The target was the UPF0102 protein SAMN04488035_0872 from Actinomycetes.

Target sequence: MRAKDAVGQYGERTAARFLEDCGYALVARNWRGTGGELDIVALDGDEVVVVEVKTRTSTAFGHPAQAVTPRKLARLRRLAGEWLTTYEPYVASVRIDVVAVTAQRQGRAVVEHLVGVC

Starting minibinder: LNLKFMRFGDKIFKAVRKVEEGNIITYRFVYPLDGGMELALTVTFRRIKVNGEDEYPIIRIKLQEFPRGQ

All structures and binding outcomes here were predicted computationally, and none was measured in an experiment.

The first design changed the binder by I61->K. In strand 7, I61 had rested against target F18 and made a backbone hydrogen bond with target H113. Modelled with the target, the variant seemed a far weaker binder, so the start remained the parent sequence. No reliable binding arrangement emerged, probably because a charged amine was a poor neighbour for the nonpolar ring.

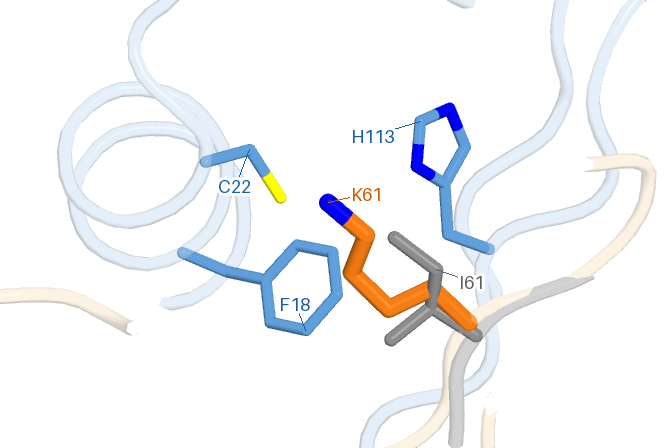
I61->K overlaid on the parent's pose, with the old side chain gray, the new one orange, and target F18, C22 and H113 blue. Throughout, dashed lines are the polar contacts of just the one model drawn; only those that persist from model to model count as bonds in the text.

I59->W altered a residue on the same strand whose backbone had hydrogen-bonded to target V115. The change appeared very unfavorable to predicted binding and was dropped. The binder could not be placed with confidence, perhaps because the bulky indole disturbed the pairing of the strands.

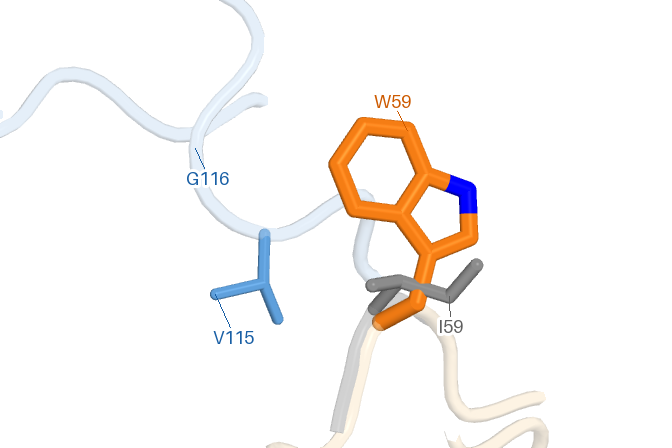
I59->W overlaid on the parent's pose, near target V115 and G116.

D34->E lengthened a side chain in binder strand 3 that had no consistent contact with the target. Predicted binding improved, and this became the parent sequence. E34 made no steady contact either, although binder K62 now touched target V110. Any benefit was presumably indirect.

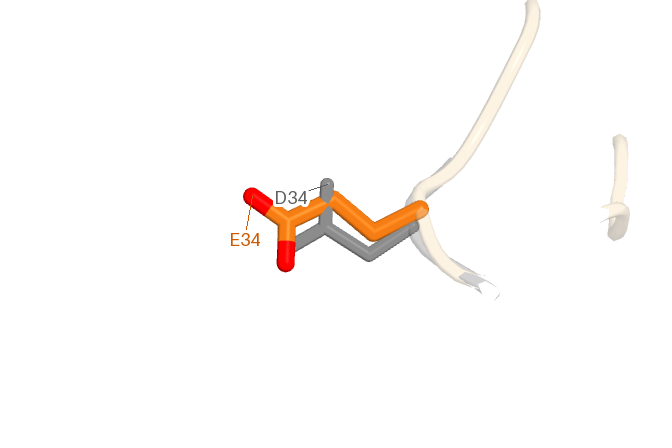
D34->E, with no target residue close enough to draw.

Next came Q64->F, where the binder's glutamine had leaned on target V110 from strand 7. Computed binding was much weaker, and Q64 stayed. The variant had no dependable pose. A nonpolar partner might seem to invite phenylalanine, but the rigid ring may have been too large here.

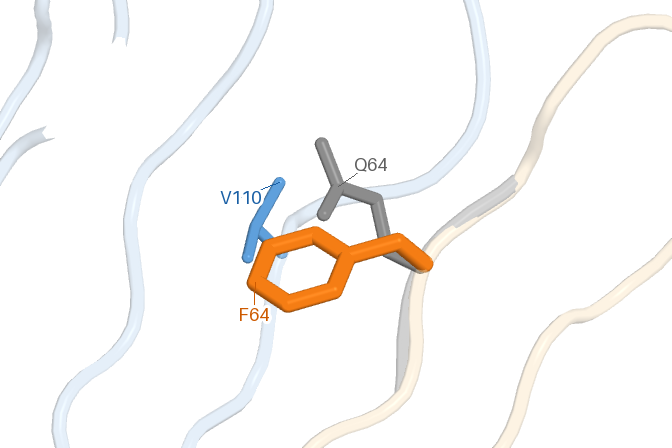
Q64->F superimposed on the parent's pose beside target V110.

F8->D replaced a ring in binder strand 1 that had lain against the target's helical residues F18, D21 and C22. It greatly destabilized the modelled complex and was discarded. No convincing pose remained. Aspartate likely removed useful packing while bringing a negative charge up to target D21.

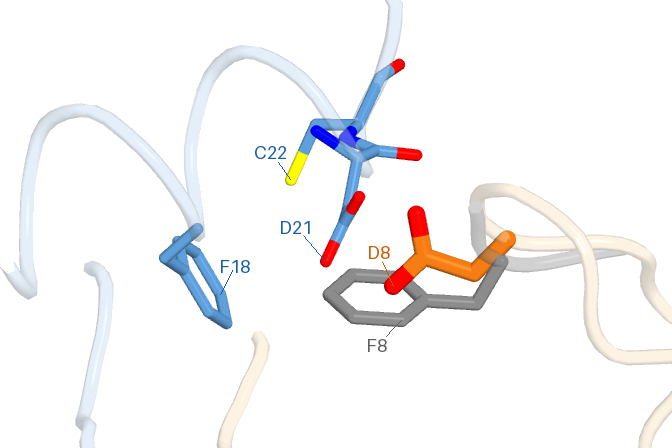
F8->D on the parent's pose, with target F18, D21 and C22.

R60->P removed a strand 7 arginine that had touched target E112 and L114, forming a salt bridge with the former. It sharply weakened predicted binding, so the parent sequence stood. The binder's placement became uncertain. Proline cannot make that bridge and probably also distorted the strand.

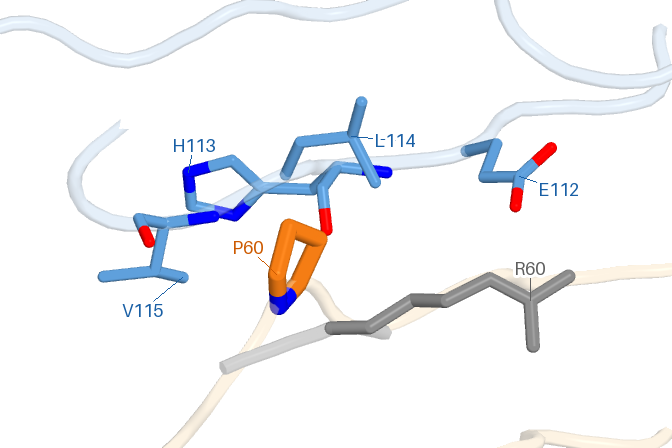
R60->P on the parent's pose, alongside target E112 through V115.

I59->E put an acid at the position whose backbone had paired with target V115. The modelled variant looked like a much weaker binder and was set aside. It gave no trustworthy pose. Together with the tryptophan result, this suggested that isoleucine's compact, strand-favoring side chain supported the backbone pairing.

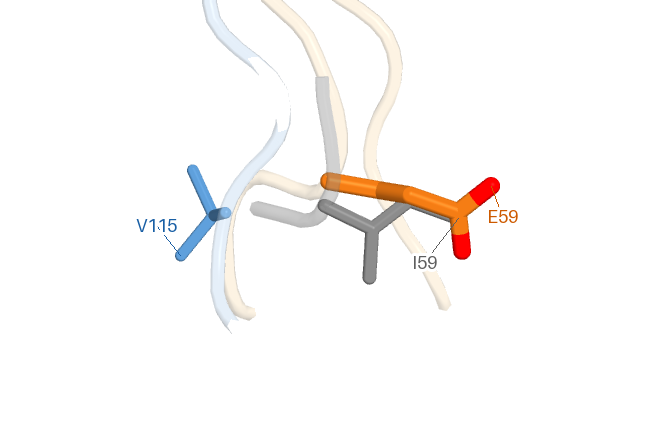
I59->E beside target V115.

I61->T tried a smaller, more polar residue where isoleucine had met target F18 and H113. This seemed inconsequential for predicted binding, and the parent sequence kept I61. Threonine preserved both the packing and the backbone hydrogen bond, plausibly because it branches at the beta carbon just as isoleucine does.

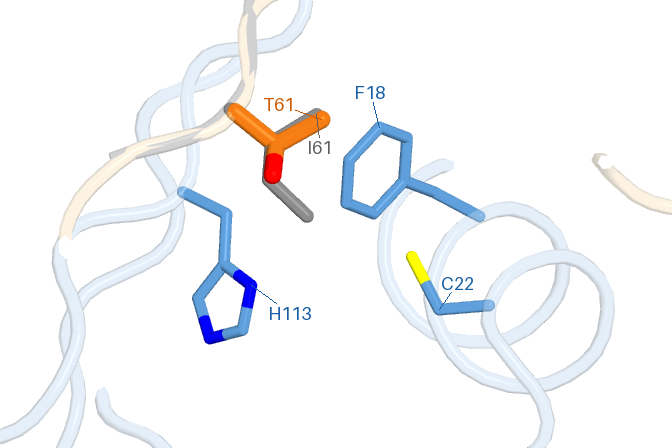
I61->T with target F18, C22 and H113.

L63->V shortened a strand 7 residue that had pressed against target F18 and shared a backbone hydrogen bond with target V111. Predicted binding worsened greatly, and L63 was retained. Valine kept both interactions, so the contacts did not explain the drop, though its shorter reach may have loosened the fit.

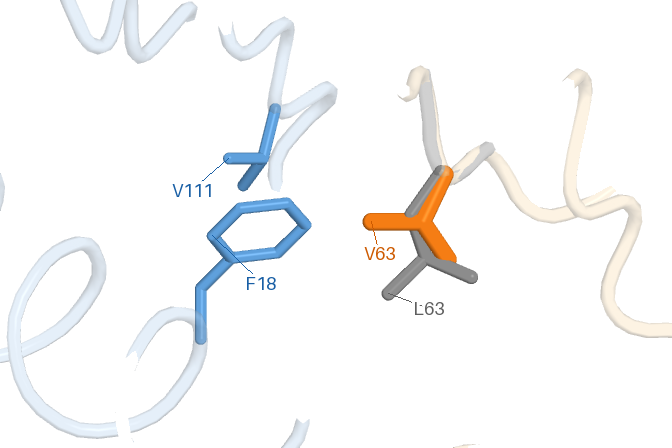
L63->V near target F18 and V111.

K62->M removed the charge from a strand 7 side chain that had lain against target V110 and E112. Computed binding was essentially unaltered, and the change was not carried forward. Methionine touched only E112, suggesting that neither the positive charge nor the V110 contact was essential here.

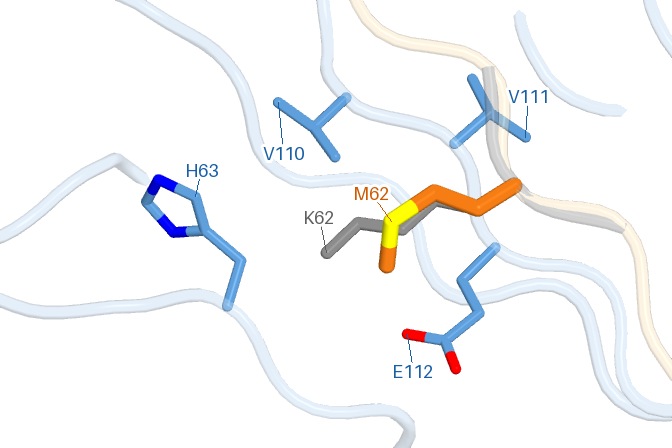
K62->M among target H63, V110, V111 and E112.

T42->I changed a residue in binder strand 4 with no lasting target contact. The predicted complex was strongly destabilized, so T42 stayed. Isoleucine likewise made no steady contact, and binder K62 lost touch with target V110. Methionine had lost that contact harmlessly, so an effect on the binder's own fold seemed more plausible.

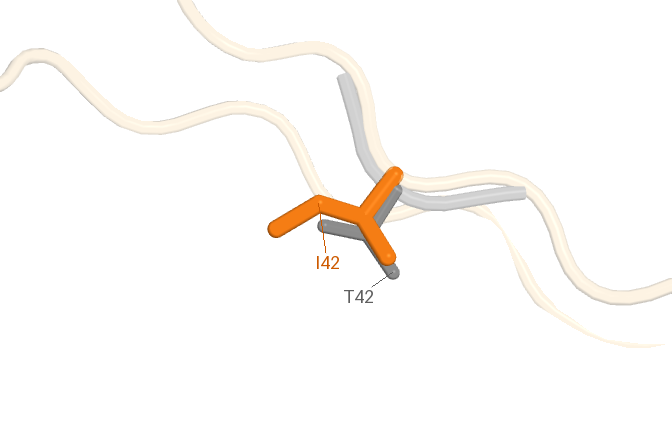
T42->I, with no target residue within drawing range.

K62->L put a branched nonpolar residue in place of the lysine that had contacted target V110 and E112. It strengthened predicted binding and joined E34 in the parent sequence. Leucine touched only E112, as methionine had, so contacts alone did not account for the gain. Its less flexible side chain may have helped steady the strand.

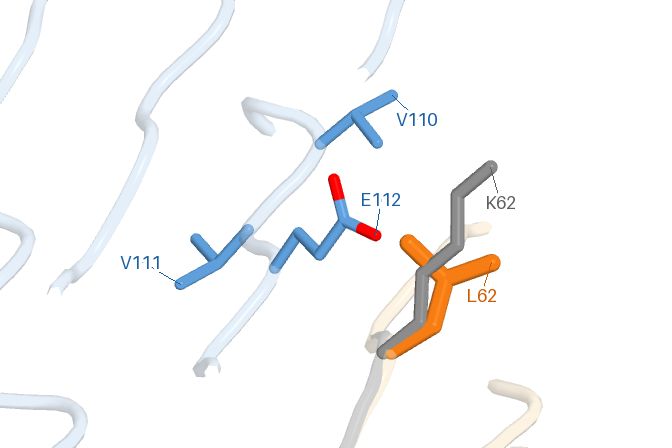
K62->L beside target V110, V111 and E112.

R60->Y exchanged the arginine that had bridged to target E112 and touched target L114 for an aromatic residue. The variant was modelled as a far weaker binder and was dropped. No reliable pose was found. Tyrosine, unlike proline, suits strands, which pointed to the lost salt bridge as a cost common to both.

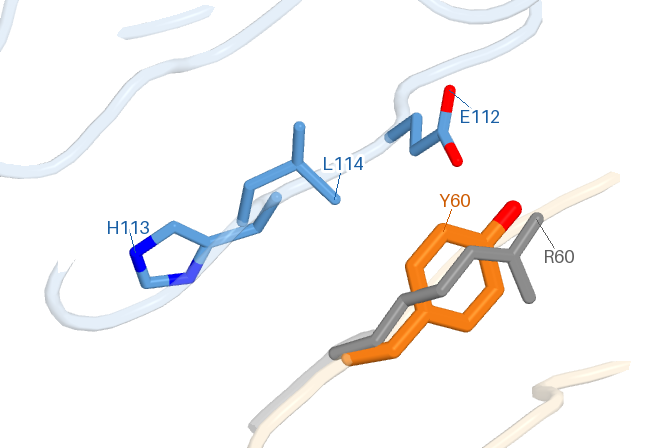
R60->Y overlaid on the parent's pose, with target E112, H113 and L114.

F66->V trimmed a strand 7 residue that had not consistently touched the target. The change appeared favorable to predicted binding and entered the parent sequence. Valine had no steady contact either, leaving the gain unexplained at the interface. Its preference for strands may have helped.

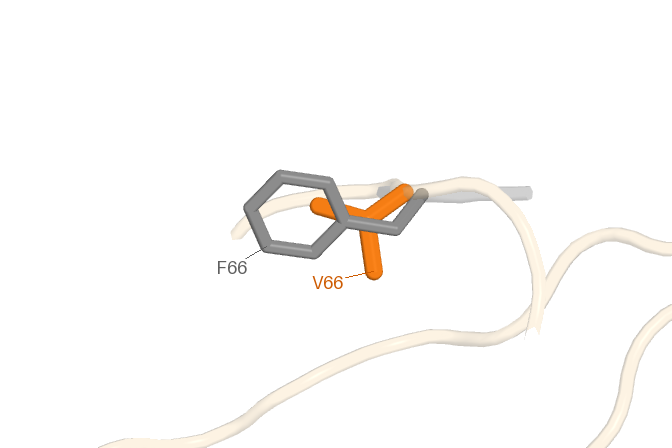
F66->V, with no target residue near enough to show.

F8->H placed a smaller, more polar ring where phenylalanine had met target F18, D21 and C22. Predicted binding held about level, and the parent sequence kept F8. Histidine still reached F18 and D21, though not C22. Compared with aspartate, a largely uncharged ring apparently preserved enough packing.

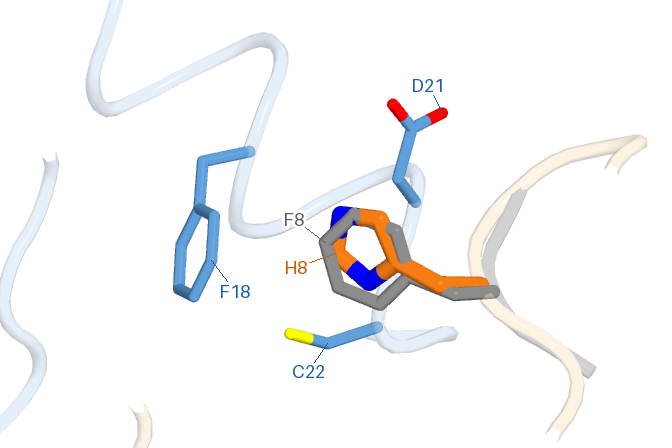
F8->H against target F18, D21 and C22.

G9->R added a side chain to a binder loop residue whose backbone had hydrogen-bonded to that of target D21. Computed binding was weaker, so G9 stayed. Arginine packed against D21 and formed a salt bridge with it, but lost the backbone bond and approached the positive target R17. Those costs probably outweighed the new bridge.

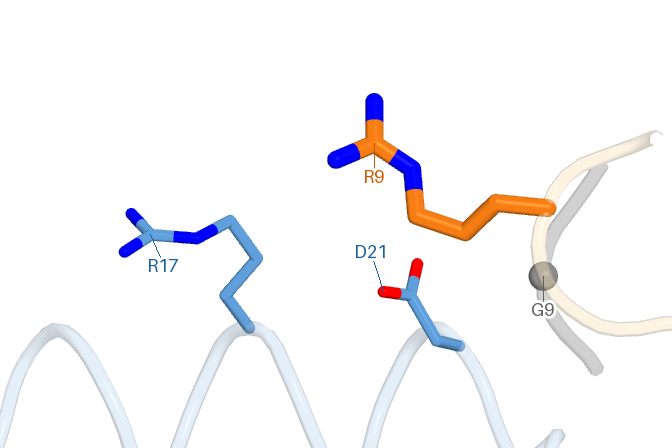
G9->R near target R17 and D21.

G9->K put lysine in place of the same glycine, the backbone partner of target D21. It severely destabilized the modelled complex and was discarded. Lysine also traded the backbone bond for packing and a salt bridge with D21, while binder E65 stopped packing against target R108. The loop may have needed a conformation that glycine adopts most easily.

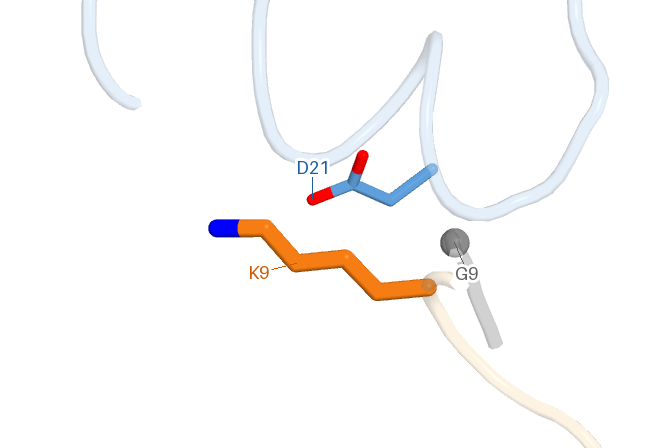
G9->K beside target D21.

E65->Y replaced a strand 7 glutamate that had both rested against target R108 and formed a salt bridge with it. This weakened predicted binding and was not kept. Tyrosine still touched R108, but the bridge was gone and binder Q64 lost contact with target V110. Charge pairing likely mattered more than added surface.

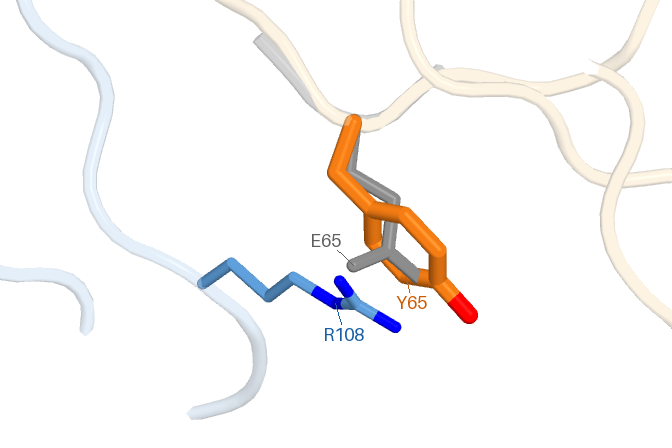
E65->Y next to target R108.

I61->A cut back the isoleucine that had sat against target F18 while its backbone bonded to target H113. In the model this seemed a much weaker binder, and the parent sequence stood. No credible pose emerged. Given the lysine and threonine results, the position appeared to need a moderately sized, beta-branched side chain.

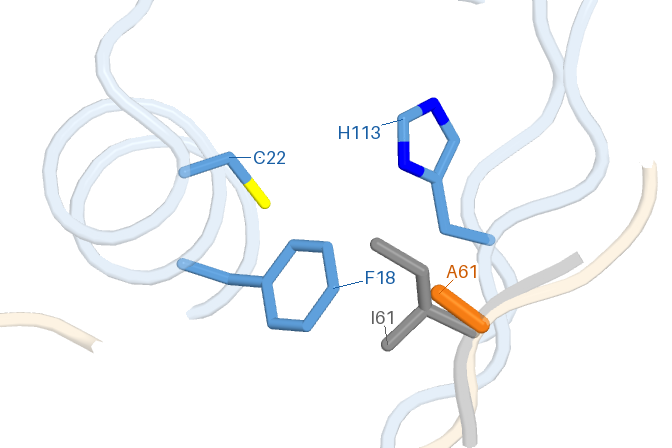
I61->A on the parent's pose, with target F18, C22 and H113.

The best design overall carried D34->E/K62->L/F66->V. It had a confidently modelled interface and was predicted to bind far better than the start.

Its sequence: LNLKFMRFGDKIFKAVRKVEEGNIITYRFVYPLEGGMELALTVTFRRIKVNGEDEYPIIRILLQEVPRGQ

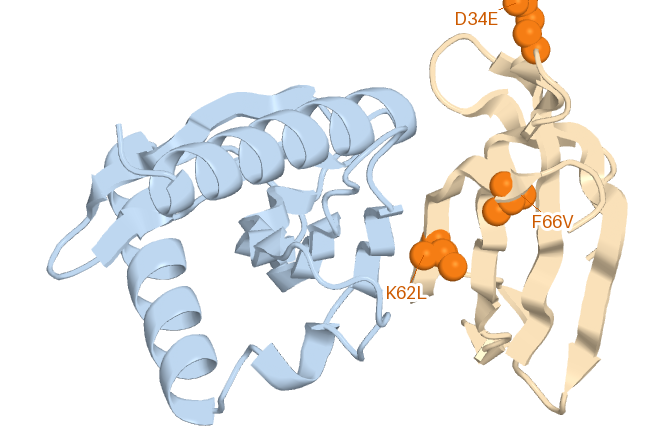
The whole final complex, with the target pale blue, the binder pale orange, and side chains that differ from the start as orange spheres.

For this target, the predictions favored a binder strand paired with the target's own, through backbone hydrogen bonds from binder I59, I61 and L63 to target V115, H113 and V111, respectively. They preferred isoleucine at 59, isoleucine or threonine at 61, and leucine at 63, with the latter two positions also meeting target F18. Against the target helix, they favored a ring at binder position 8 and glycine at 9.

They also favored keeping both salt bridges, binder R60 to target E112 and binder E65 to target R108, along with binder Q64 against target V110. Leucine did best at binder position 62, while binder E34, T42 and V66 were preferred despite lacking steady target contacts. The changes to avoid in the binder, by these predictions, were charge at 8, 9, 59 or 61, aromatics at 59, 60, 64 or 65, proline at 60, and shrinking 61 to alanine or 63 to valine.